A binder for this site on the DUF6493 family protein from Capnocytophaga sputigena faces a mixed chemical problem. The largely helical surface sets leucines, phenylalanines and methionine among charged and polar side chains, so covering the greasy parts means accommodating neighbours that prefer water.

Target sequence: SDADTQRNLREPLQLLLEYDLPVHHGGWIFVGMALLHDKKETRDLAAEYILRAISCDEDLSYLQHFLAEILAQKLTPINRFVEFLDMPTRDPKIKAFQKGVVEAYLPLAEKQDKKPTNHKKLTNWLIS

Starting binder, a 90-residue minibinder: MSEELIEEVRKLVEKYFHPLFDIYTDKKYKSAKELNEEFSPEKIKEFLKELKEIAENSGKTEEEVFELFLDIAREDFLDFLEEIIEKKKQ

This is the structural model for those sequences.
């Protein structure tokens, strides 16, 4: 097939990084995709996106709110997000971003009639 | 997957996600501030409400509809990136 039909061979986050495009544009949907797919390469690219944006002093609050809403609305398995929280990285900037997501999630979850199944995992993660 | 469901989800992508796809025009990227205004918590809530309505009308779960939204949005965003990459090579 031609280049148009082979576009699925490239991940959106990989293309952003490969061509040095601003990753904050359009990136929130693809970080969400990374959290929905049990795929190490996509999670690594999402981490690279977050580090690059933070290094440029970019405000990622929209992404944190989006992820928090998705978690509160049960649109993603919390287990996949917990795996993102447990990524083998020592970068405190990634941990601060992750903490911001969980902190935004808590008041949204309080508004839900029924909490997500793994709600306690997120609250315990935040305390620890 | 019904053609009606796919078309409803495509409309959702066009309404909430395509404005993000127009971020690289006139040699200028939208700033993070502009993104926060376009994809505010209020806009996210509107998106989630419409997603829920599609799920209710189609008999699918919200998660199933959201997964379809992400698939369509990813393909549309890949088309957009390929166009920008082609222009940078010129």
């Amino acid at each position: 097939s031609d280049a148009d039909t082979q576009r699925n061979l490239r991940e959106p986050l990989q293309l952003l990084l490969e061509y040095d495009l601003p990753v904050h544009h359009g990136g929130w949907i693809f970080v969400g995709m990374a959290l929905l797919h049990d795929k190490k390469e996509t999670r690594d690219l999402a981490a690279e996106y977050i580090l690059r944006a933070i290094s440029c002093d970019e405000d990622l609050s929209y992404l944190q709110h989006f992820l928090a809403e998705i978690l509160a609305q049960k649109l993603t398995p919390i287990n996949r997000f917990v795996e993102f929280l447990d990524m083998p990285t020592r970068d405190p900037k990634i941990k601060a971003f992750q903490k911001g997501v969980v902190e935004a999630y808590l008041p949204l979850a309080e508004k839900q009639d029924k909490k997500p199944t793994n709600h306690k995992k997120l609250t315990n993660w935040l305390i620890s | 997957m019904s053609e009606e469901l796919i078309e409803e989800v495509r409309k959702l992508v066009e309404k909430y996600f395509h404005p993000l796809f127009d971020i690289y025009t006139d040699k200028k990227y939208k700033s993070a501030k502009e993104l926060n205004e376009e994809f505010s918590p209020e806009k996210i809530k509107e998106f989630l409400k419409e997603l829920k309505e599609i799920a209710e009308n189609s008999g699918k779960t919200e998660e199933e509809v959201f997964e379809l939204f992400l698939d369509i949005a990813r393909e549309d965003f890949l088309d957009f990136l390929e166009e920008i990459i082609e222009k940078k090579k010129q």

All structures and all gains or losses in binding described here came from computation, not experiment. Every swap was in the binder, and each variant was built on and compared with the baseline, the best design up to that point.

## Variant 1

Tyr29Thr gave a predicted gain and became the baseline. Neither side chain at this loop position kept a steady contact with the target. Binder Phe17 picked up packing against target Gly26, but the contacts offer no direct explanation for the improvement.

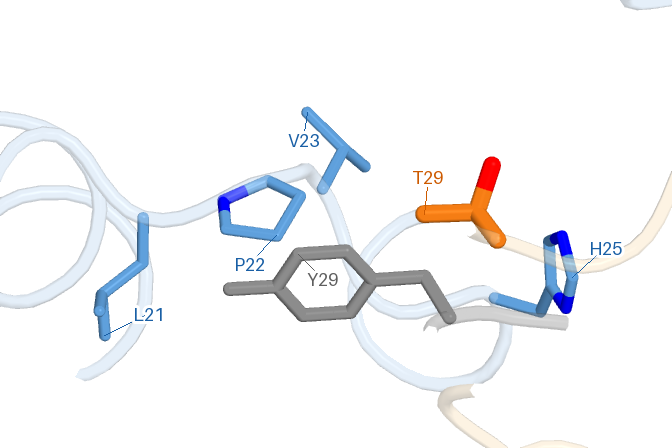
Tyr29Thr near target Leu21, Pro22, Val23 and His25, with the old side chain gray, the new one orange and target residues blue. In every panel, a dashed line is a polar contact in that particular model; a bond that most other predictions lack is treated as absent in the text.

## Variant 2

Leu51Tyr, Glu63Asp, Leu78Arg and Lys89Arg together brought a large predicted loss, and the baseline stayed. The variant could not be placed reliably on the target. Previously, binder Leu51 and Glu63 had rested on target Leu75, Leu78 on target Glu11 and Pro12, and Lys89 had grazed target Tyr19. Added bulk at 51 or charge at 78 may have disturbed that packing, but neither was tested alone.

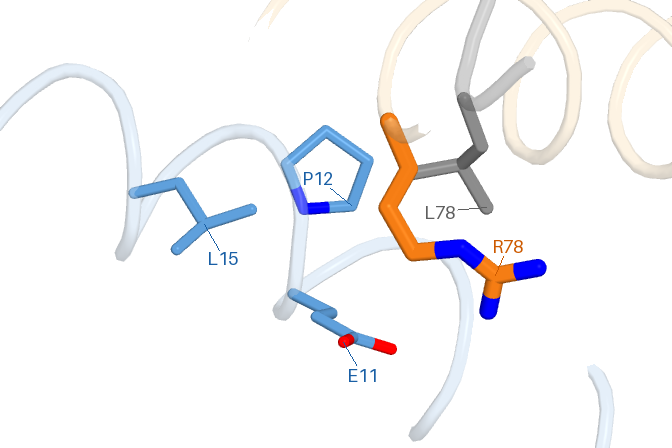
Leu78Arg beside target Glu11, Pro12 and Leu15.

## Variant 3

Asp71Asn left predicted binding essentially unchanged and was not kept. Neither residue at this helix 4 position touched the target steadily, so removing the charge apparently mattered little. A salt bridge appeared between binder Glu75 and target Arg7 without any net benefit.

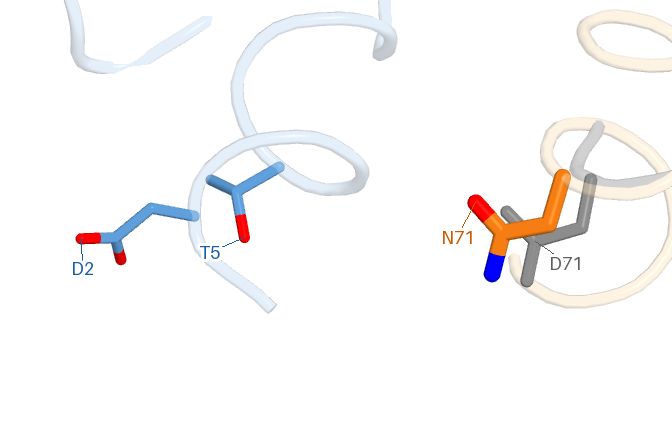
Asp71Asn near target Asp2 and Thr5.

## Variant 4

Ala32Ser, Asn36Lys, Arg74Met and Glu75Ile produced a predicted gain, and all four entered the baseline. In binder helix 2, Asn36 had only brushed target Asp59 and Tyr62, whereas Lys36 formed a salt bridge with Asp59. In helix 4, Arg74 gave up a salt bridge to target Glu11 and packing on Phe30, and Met74 settled on target Pro12. Ser32 and Ile75 made faint new contacts with target Asp59 and Gln6, respectively.

The pose also shifted. Binder Phe17, Leu20 and Phe47 gained packing on target Met33, Ile29 and Phe66, respectively, while a few other contacts disappeared. Closer hydrophobic packing and the new charge pair could both have helped, and no single swap can take the credit.

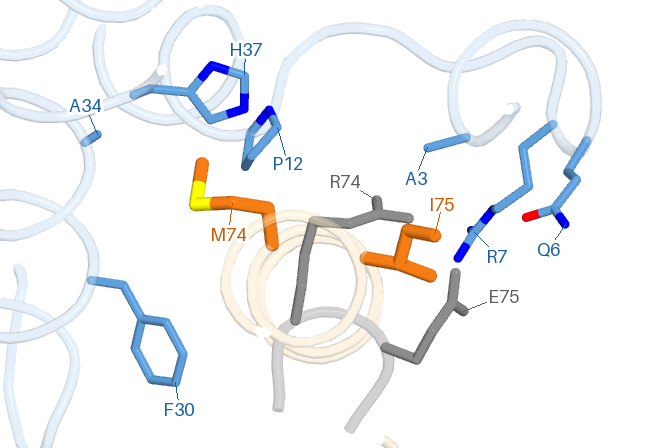
Arg74Met and Glu75Ile among target Gln6, Arg7, Pro12 and Phe30.

## Variant 5

With Phe21Leu and Phe66Ala came a large predicted loss, so both were dropped. No dependable pose emerged. Binder Phe21 had lacked a steady contact, but binder Phe66, in helix 4, had covered target Ile70, Leu75 and Thr76. Alanine cannot fill a ring's space, making that swap the likelier cause, although it was not isolated.

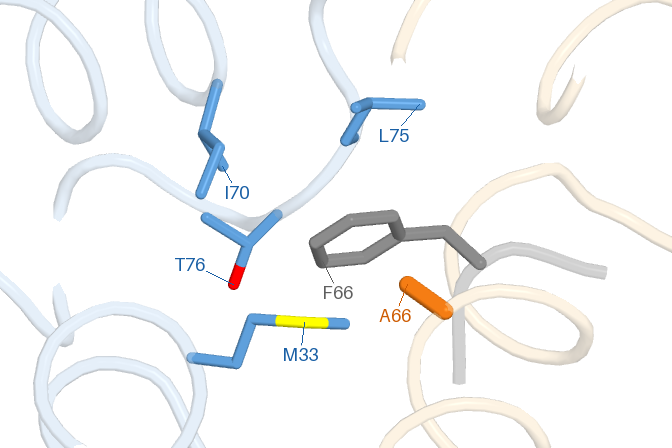
Phe66Ala facing target Met33, Ile70, Leu75 and Thr76.

## Variant 6

Pro41Arg, Leu48Pro, Ile84Val and Ile85Leu led to a steep predicted loss and were discarded. The binder's position became uncertain. In the baseline, Pro41 had grazed target His65, Leu48 had lain against target Gln73, and Ile85 against target Leu15, Tyr19 and Leu21, while Ile84 had no steady partner. Proline lacks the backbone NH that a helix needs, so Leu48Pro may have disrupted helix 3.

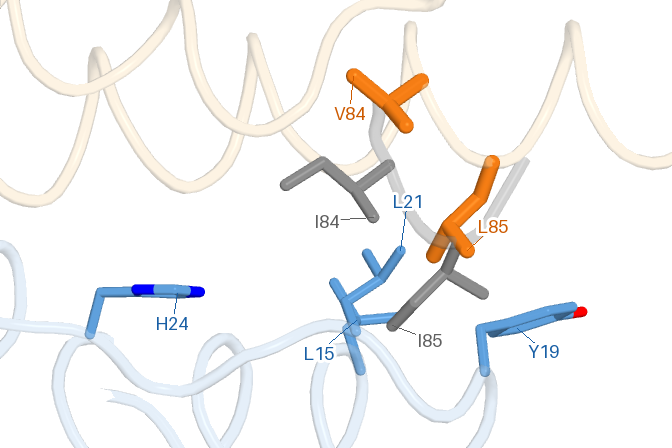
Ile85Leu and Ile84Val near target Leu15, Tyr19 and Leu21.

## Variant 7

Phe39Ile alone caused a predicted loss, leaving the baseline in place. From its loop, binder Phe39 had reached target Ile29, Tyr62 and Phe66. Isoleucine kept Tyr62 and touched target His25 but missed the other two, and binder Leu35 also lost Tyr62. Hydrophobicity was apparently not enough without the ring's reach and flat face.

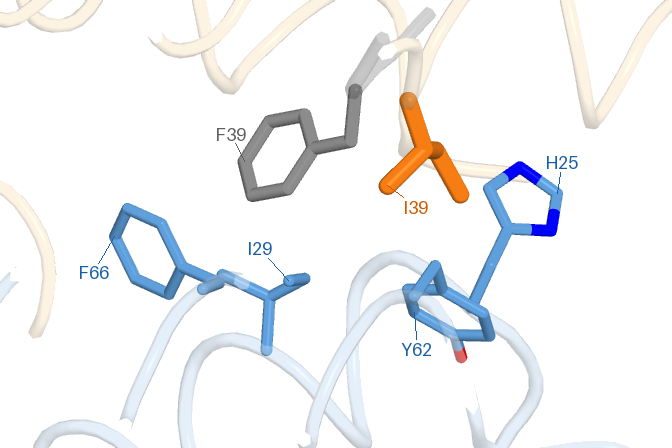
Phe39Ile among target His25, Ile29, Tyr62 and Phe66.

## Variant 8

Asp22Pro and Ile44Tyr were set aside after a large predicted loss. The modelling found no convincing arrangement for the complex. Binder Asp22 had made no steady target contact, while Ile44 in helix 3 had packed against target Phe66 and Glu69. Tyrosine might have crowded that spot, or proline might have bent helix 1.

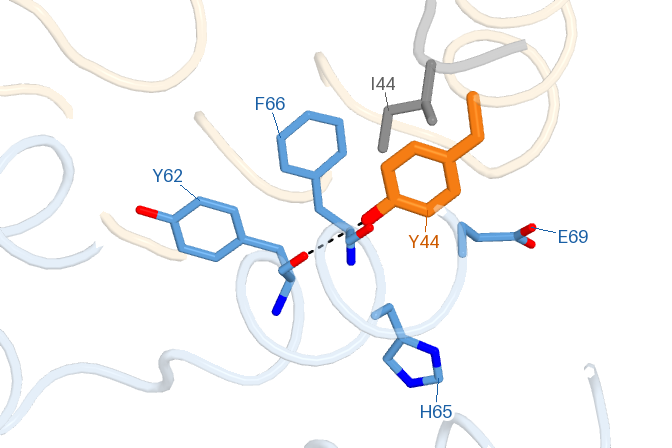
Ile44Tyr beside target Tyr62, His65, Phe66 and Glu69.

## Variant 9

Lys36Ile, Glu67Tyr, Phe69Tyr and Ile85Tyr added up to a predicted loss and were not retained. Binder Ile36 touched target Tyr62 but could not replace lysine's salt bridge to Asp59. Tyr85 kept only target Tyr19, losing Leu15 and Leu21.

Other changes looked more favorable. Tyr69 packed on target Met33, which phenylalanine had only grazed. Tyr67 hydrogen-bonded to target Thr76 and Arg80, replacing a glutamate that had paired with Arg80 but sat near the like-charged Asp38. The forfeited contacts, including several elsewhere, presumably outweighed these additions.

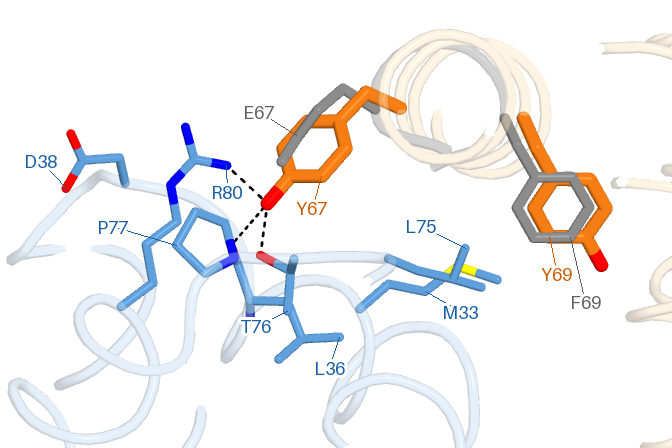
Glu67Tyr and Phe69Tyr near target Met33, Asp38, Thr76 and Arg80.

## Variant 10

Leu35Val and Leu78Ser delivered a large predicted gain and formed the new baseline. In binder helix 2, Val35 kept leucine's contacts with target His25 and Tyr62 and added Gly26. In helix 4, Ser78 held on to target Pro12 but released Leu15.

Elsewhere, binder Leu20 reached target Phe30 and Ile75 reached target Asn8, while Phe39 lost target Tyr62. Both swaps reduced bulk, which may have let the helices seat better, though their separate contributions are unknown.

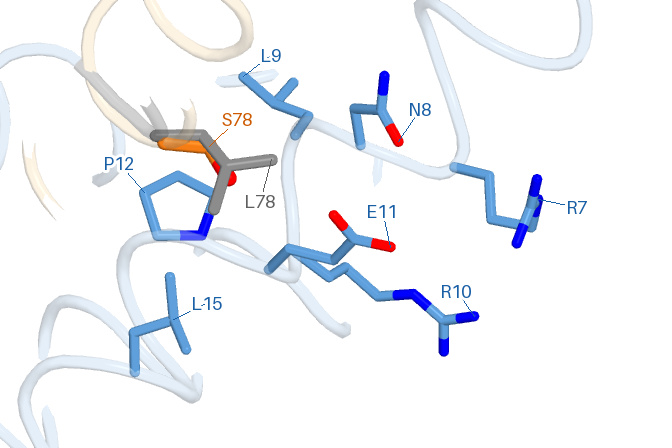
Leu78Ser beside target Asn8, Glu11, Pro12 and Leu15.

## Variant 11

Phe17Tyr, Phe39Leu, Ile44His and Lys89Glu resulted in a heavy predicted loss, and none was kept. No trustworthy pose was obtained. Binder Phe17, in helix 1, had nestled among target Ile29, Phe30, Met33 and Phe66, a nonpolar setting where an added hydroxyl could be costly. Binder Phe39 and Ile44 had also leaned on target Phe66, so three swaps altered one patch at once. Lys89 had been marginal, just brushing target Tyr19.

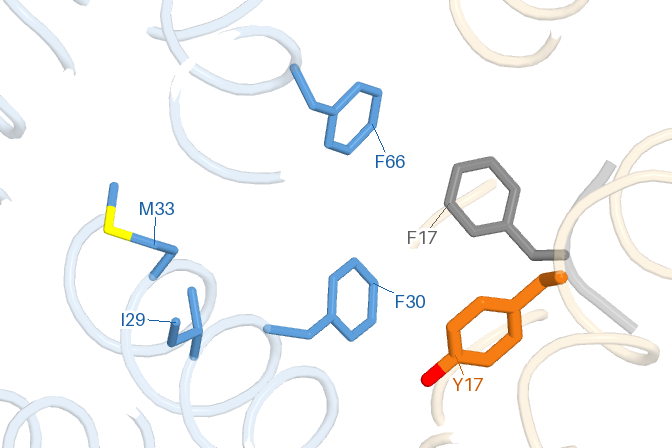
Phe17Tyr among target Ile29, Phe30, Met33 and Phe66.

## Variant 12

Leu70Glu registered a predicted loss and was rejected. In helix 4, leucine had packed against target Met33 and His37, but glutamate kept only Met33. The hydrogen bond from binder Lys36 to target Ser61 also vanished, as did Ile75's contact with target Asn8. A carboxylate against methionine probably gives up water without finding a compensating partner.

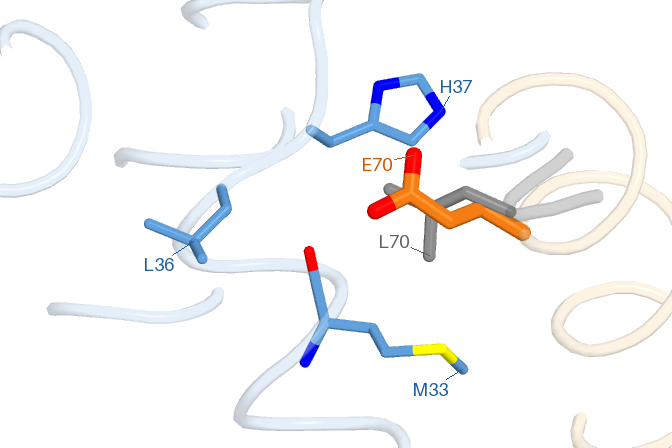
Leu70Glu near target Met33, Leu36 and His37.

## Variant 13

Ser78Val gave a predicted loss, so serine stayed. Valine retained target Pro12 and added Glu11, and binder Lys88 reached target Leu21. However, binder Leu20 came away from target Gly26 and Phe30, and Lys36 from target Ser61. A branched side chain at 78 may prop the surfaces apart, consistent with the earlier gain when leucine was replaced.

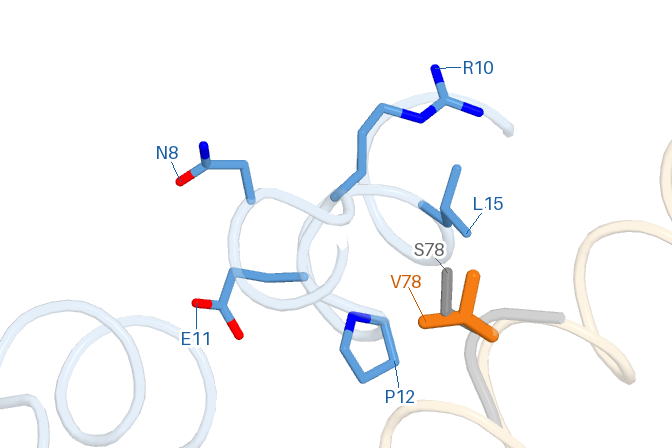
Ser78Val beside target Asn8, Glu11, Pro12 and Leu15.

## Variant 14

Phe21Gly also came out as a predicted loss and was not adopted. In this baseline, binder Phe21 packed on target Phe30, which glycine scarcely reached. Neighbouring Leu20 lost target Gly26 and Phe30, although Met74 gained target Ala34. Removing the ring likely weakened the hydrophobic cluster, and flexible glycine may have loosened helix 1.

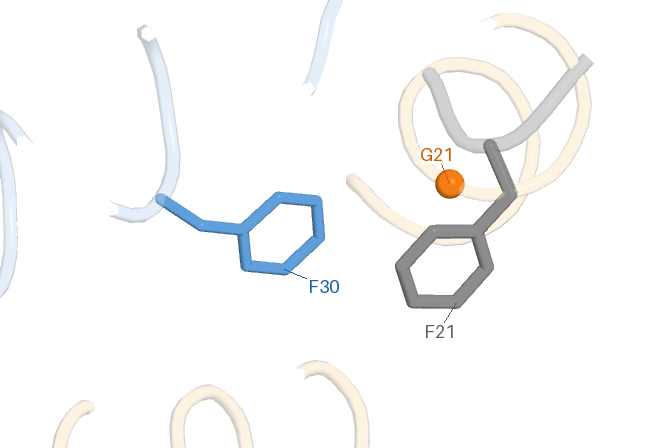
Phe21Gly opposite target Phe30.

## Variant 15

Tyr24Phe, Lys36Leu, Phe39Ile and Phe66Arg incurred a large predicted loss, and the baseline stood. The variant had no reliable pose. Binder Tyr24 had hydrogen-bonded to the backbone of target Pro22, probably through the hydroxyl that phenylalanine lacks. Leucine at 36 could not pair with target Asp59, and arginine at 66 brought charge to a position facing target Ile70 and Leu75. Only Phe39Ile had been tested alone, and it was unfavorable in an earlier baseline.

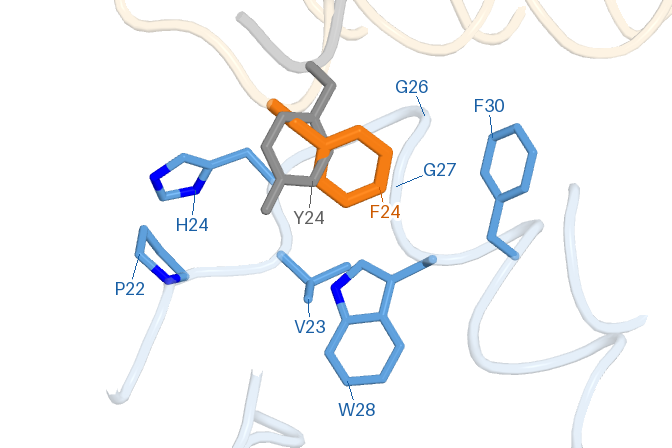
Tyr24Phe, laid onto the earlier design's pose, near target Pro22, Val23 and Gly27.

## Variant 16

Val35Thr yielded a predicted loss, and valine remained. Threonine still touched target His25 and Tyr62 but lost Gly26, while binder Ile75 slipped off target Asn8. The two side chains have nearly the same shape, which suggests that this spot prefers a methyl group to a hydroxyl.

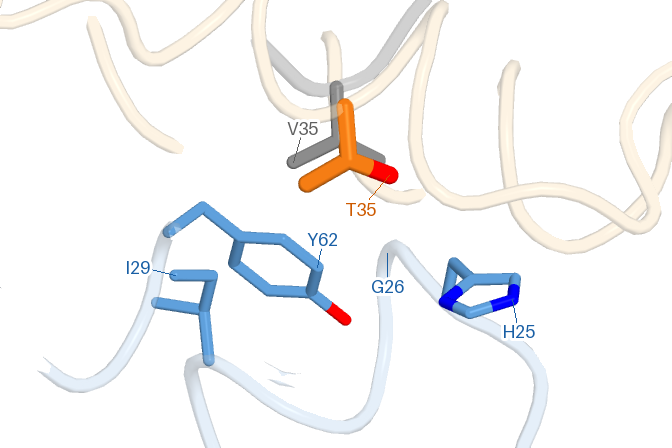
Val35Thr among target His25, Gly26, Ile29 and Tyr62.

## Variant 17

Lys36Arg preserved the charge but brought a predicted loss, so lysine was retained. Arginine kept the salt bridge to target Asp59 and the packing on Tyr62, yet lost the hydrogen bond to Ser61. Binder Ser32 and Ile75 also lost target Asp59 and Asn8, respectively. Lysine's compact tip may fit between Asp59 and Ser61 better than a broad guanidinium group.

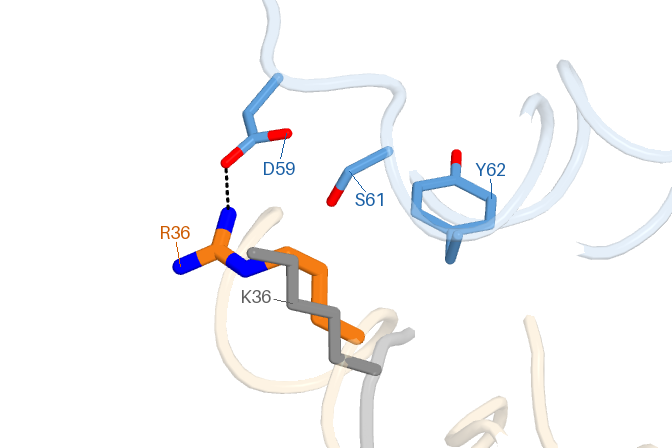
Lys36Arg beside target Asp59, Ser61 and Tyr62.

## The best design and its lessons

Variant 10 was the best overall, a large predicted gain over the start with a confidently modelled interface. It carried Tyr29Thr, Ala32Ser, Leu35Val, Asn36Lys, Arg74Met, Glu75Ile and Leu78Ser.

Final sequence: MSEELIEEVRKLVEKYFHPLFDIYTDKKTKSSKEVKEEFSPEKIKEFLKELKEIAENSGKTEEEVFELFLDIAMIDFSDFLEEIIEKKKQ

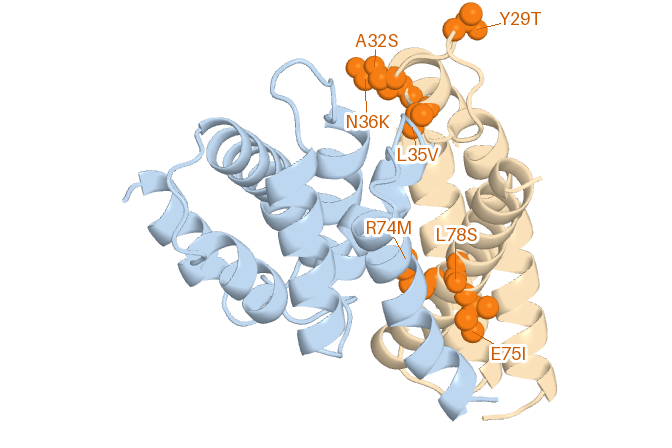
The final complex, with the target pale blue, the binder pale orange and side chains that differ from the start as orange spheres.

The predictions favor a hydrophobic centre, with binder Phe17, Leu20, Phe21, Phe39, Ile44, Leu70 and Met74 covering target Ile29, Phe30, Met33 and Phe66. Single swaps supported the rings at 21 and 39 and an uncharged side chain at 70. On either side, binder Phe66 covered target Ile70 and Leu75, while Phe77, Leu81 and Ile85 lined the target stretch from Pro12 to Leu21, though none of these was tested alone.

Around that centre, the models favor a small nonpolar valine at binder position 35, a small serine at 78, and lysine at 36 to engage both target Asp59 and Ser61. Binder Tyr24 added a hydrogen bond to the target backbone. The predictions argue against extra bulk at 78, polarity at 35, a carboxylate at 70, arginine at 36 and shrinking the contacting phenylalanines. Prolines within the binder's helices also look risky, although they appeared only alongside other swaps.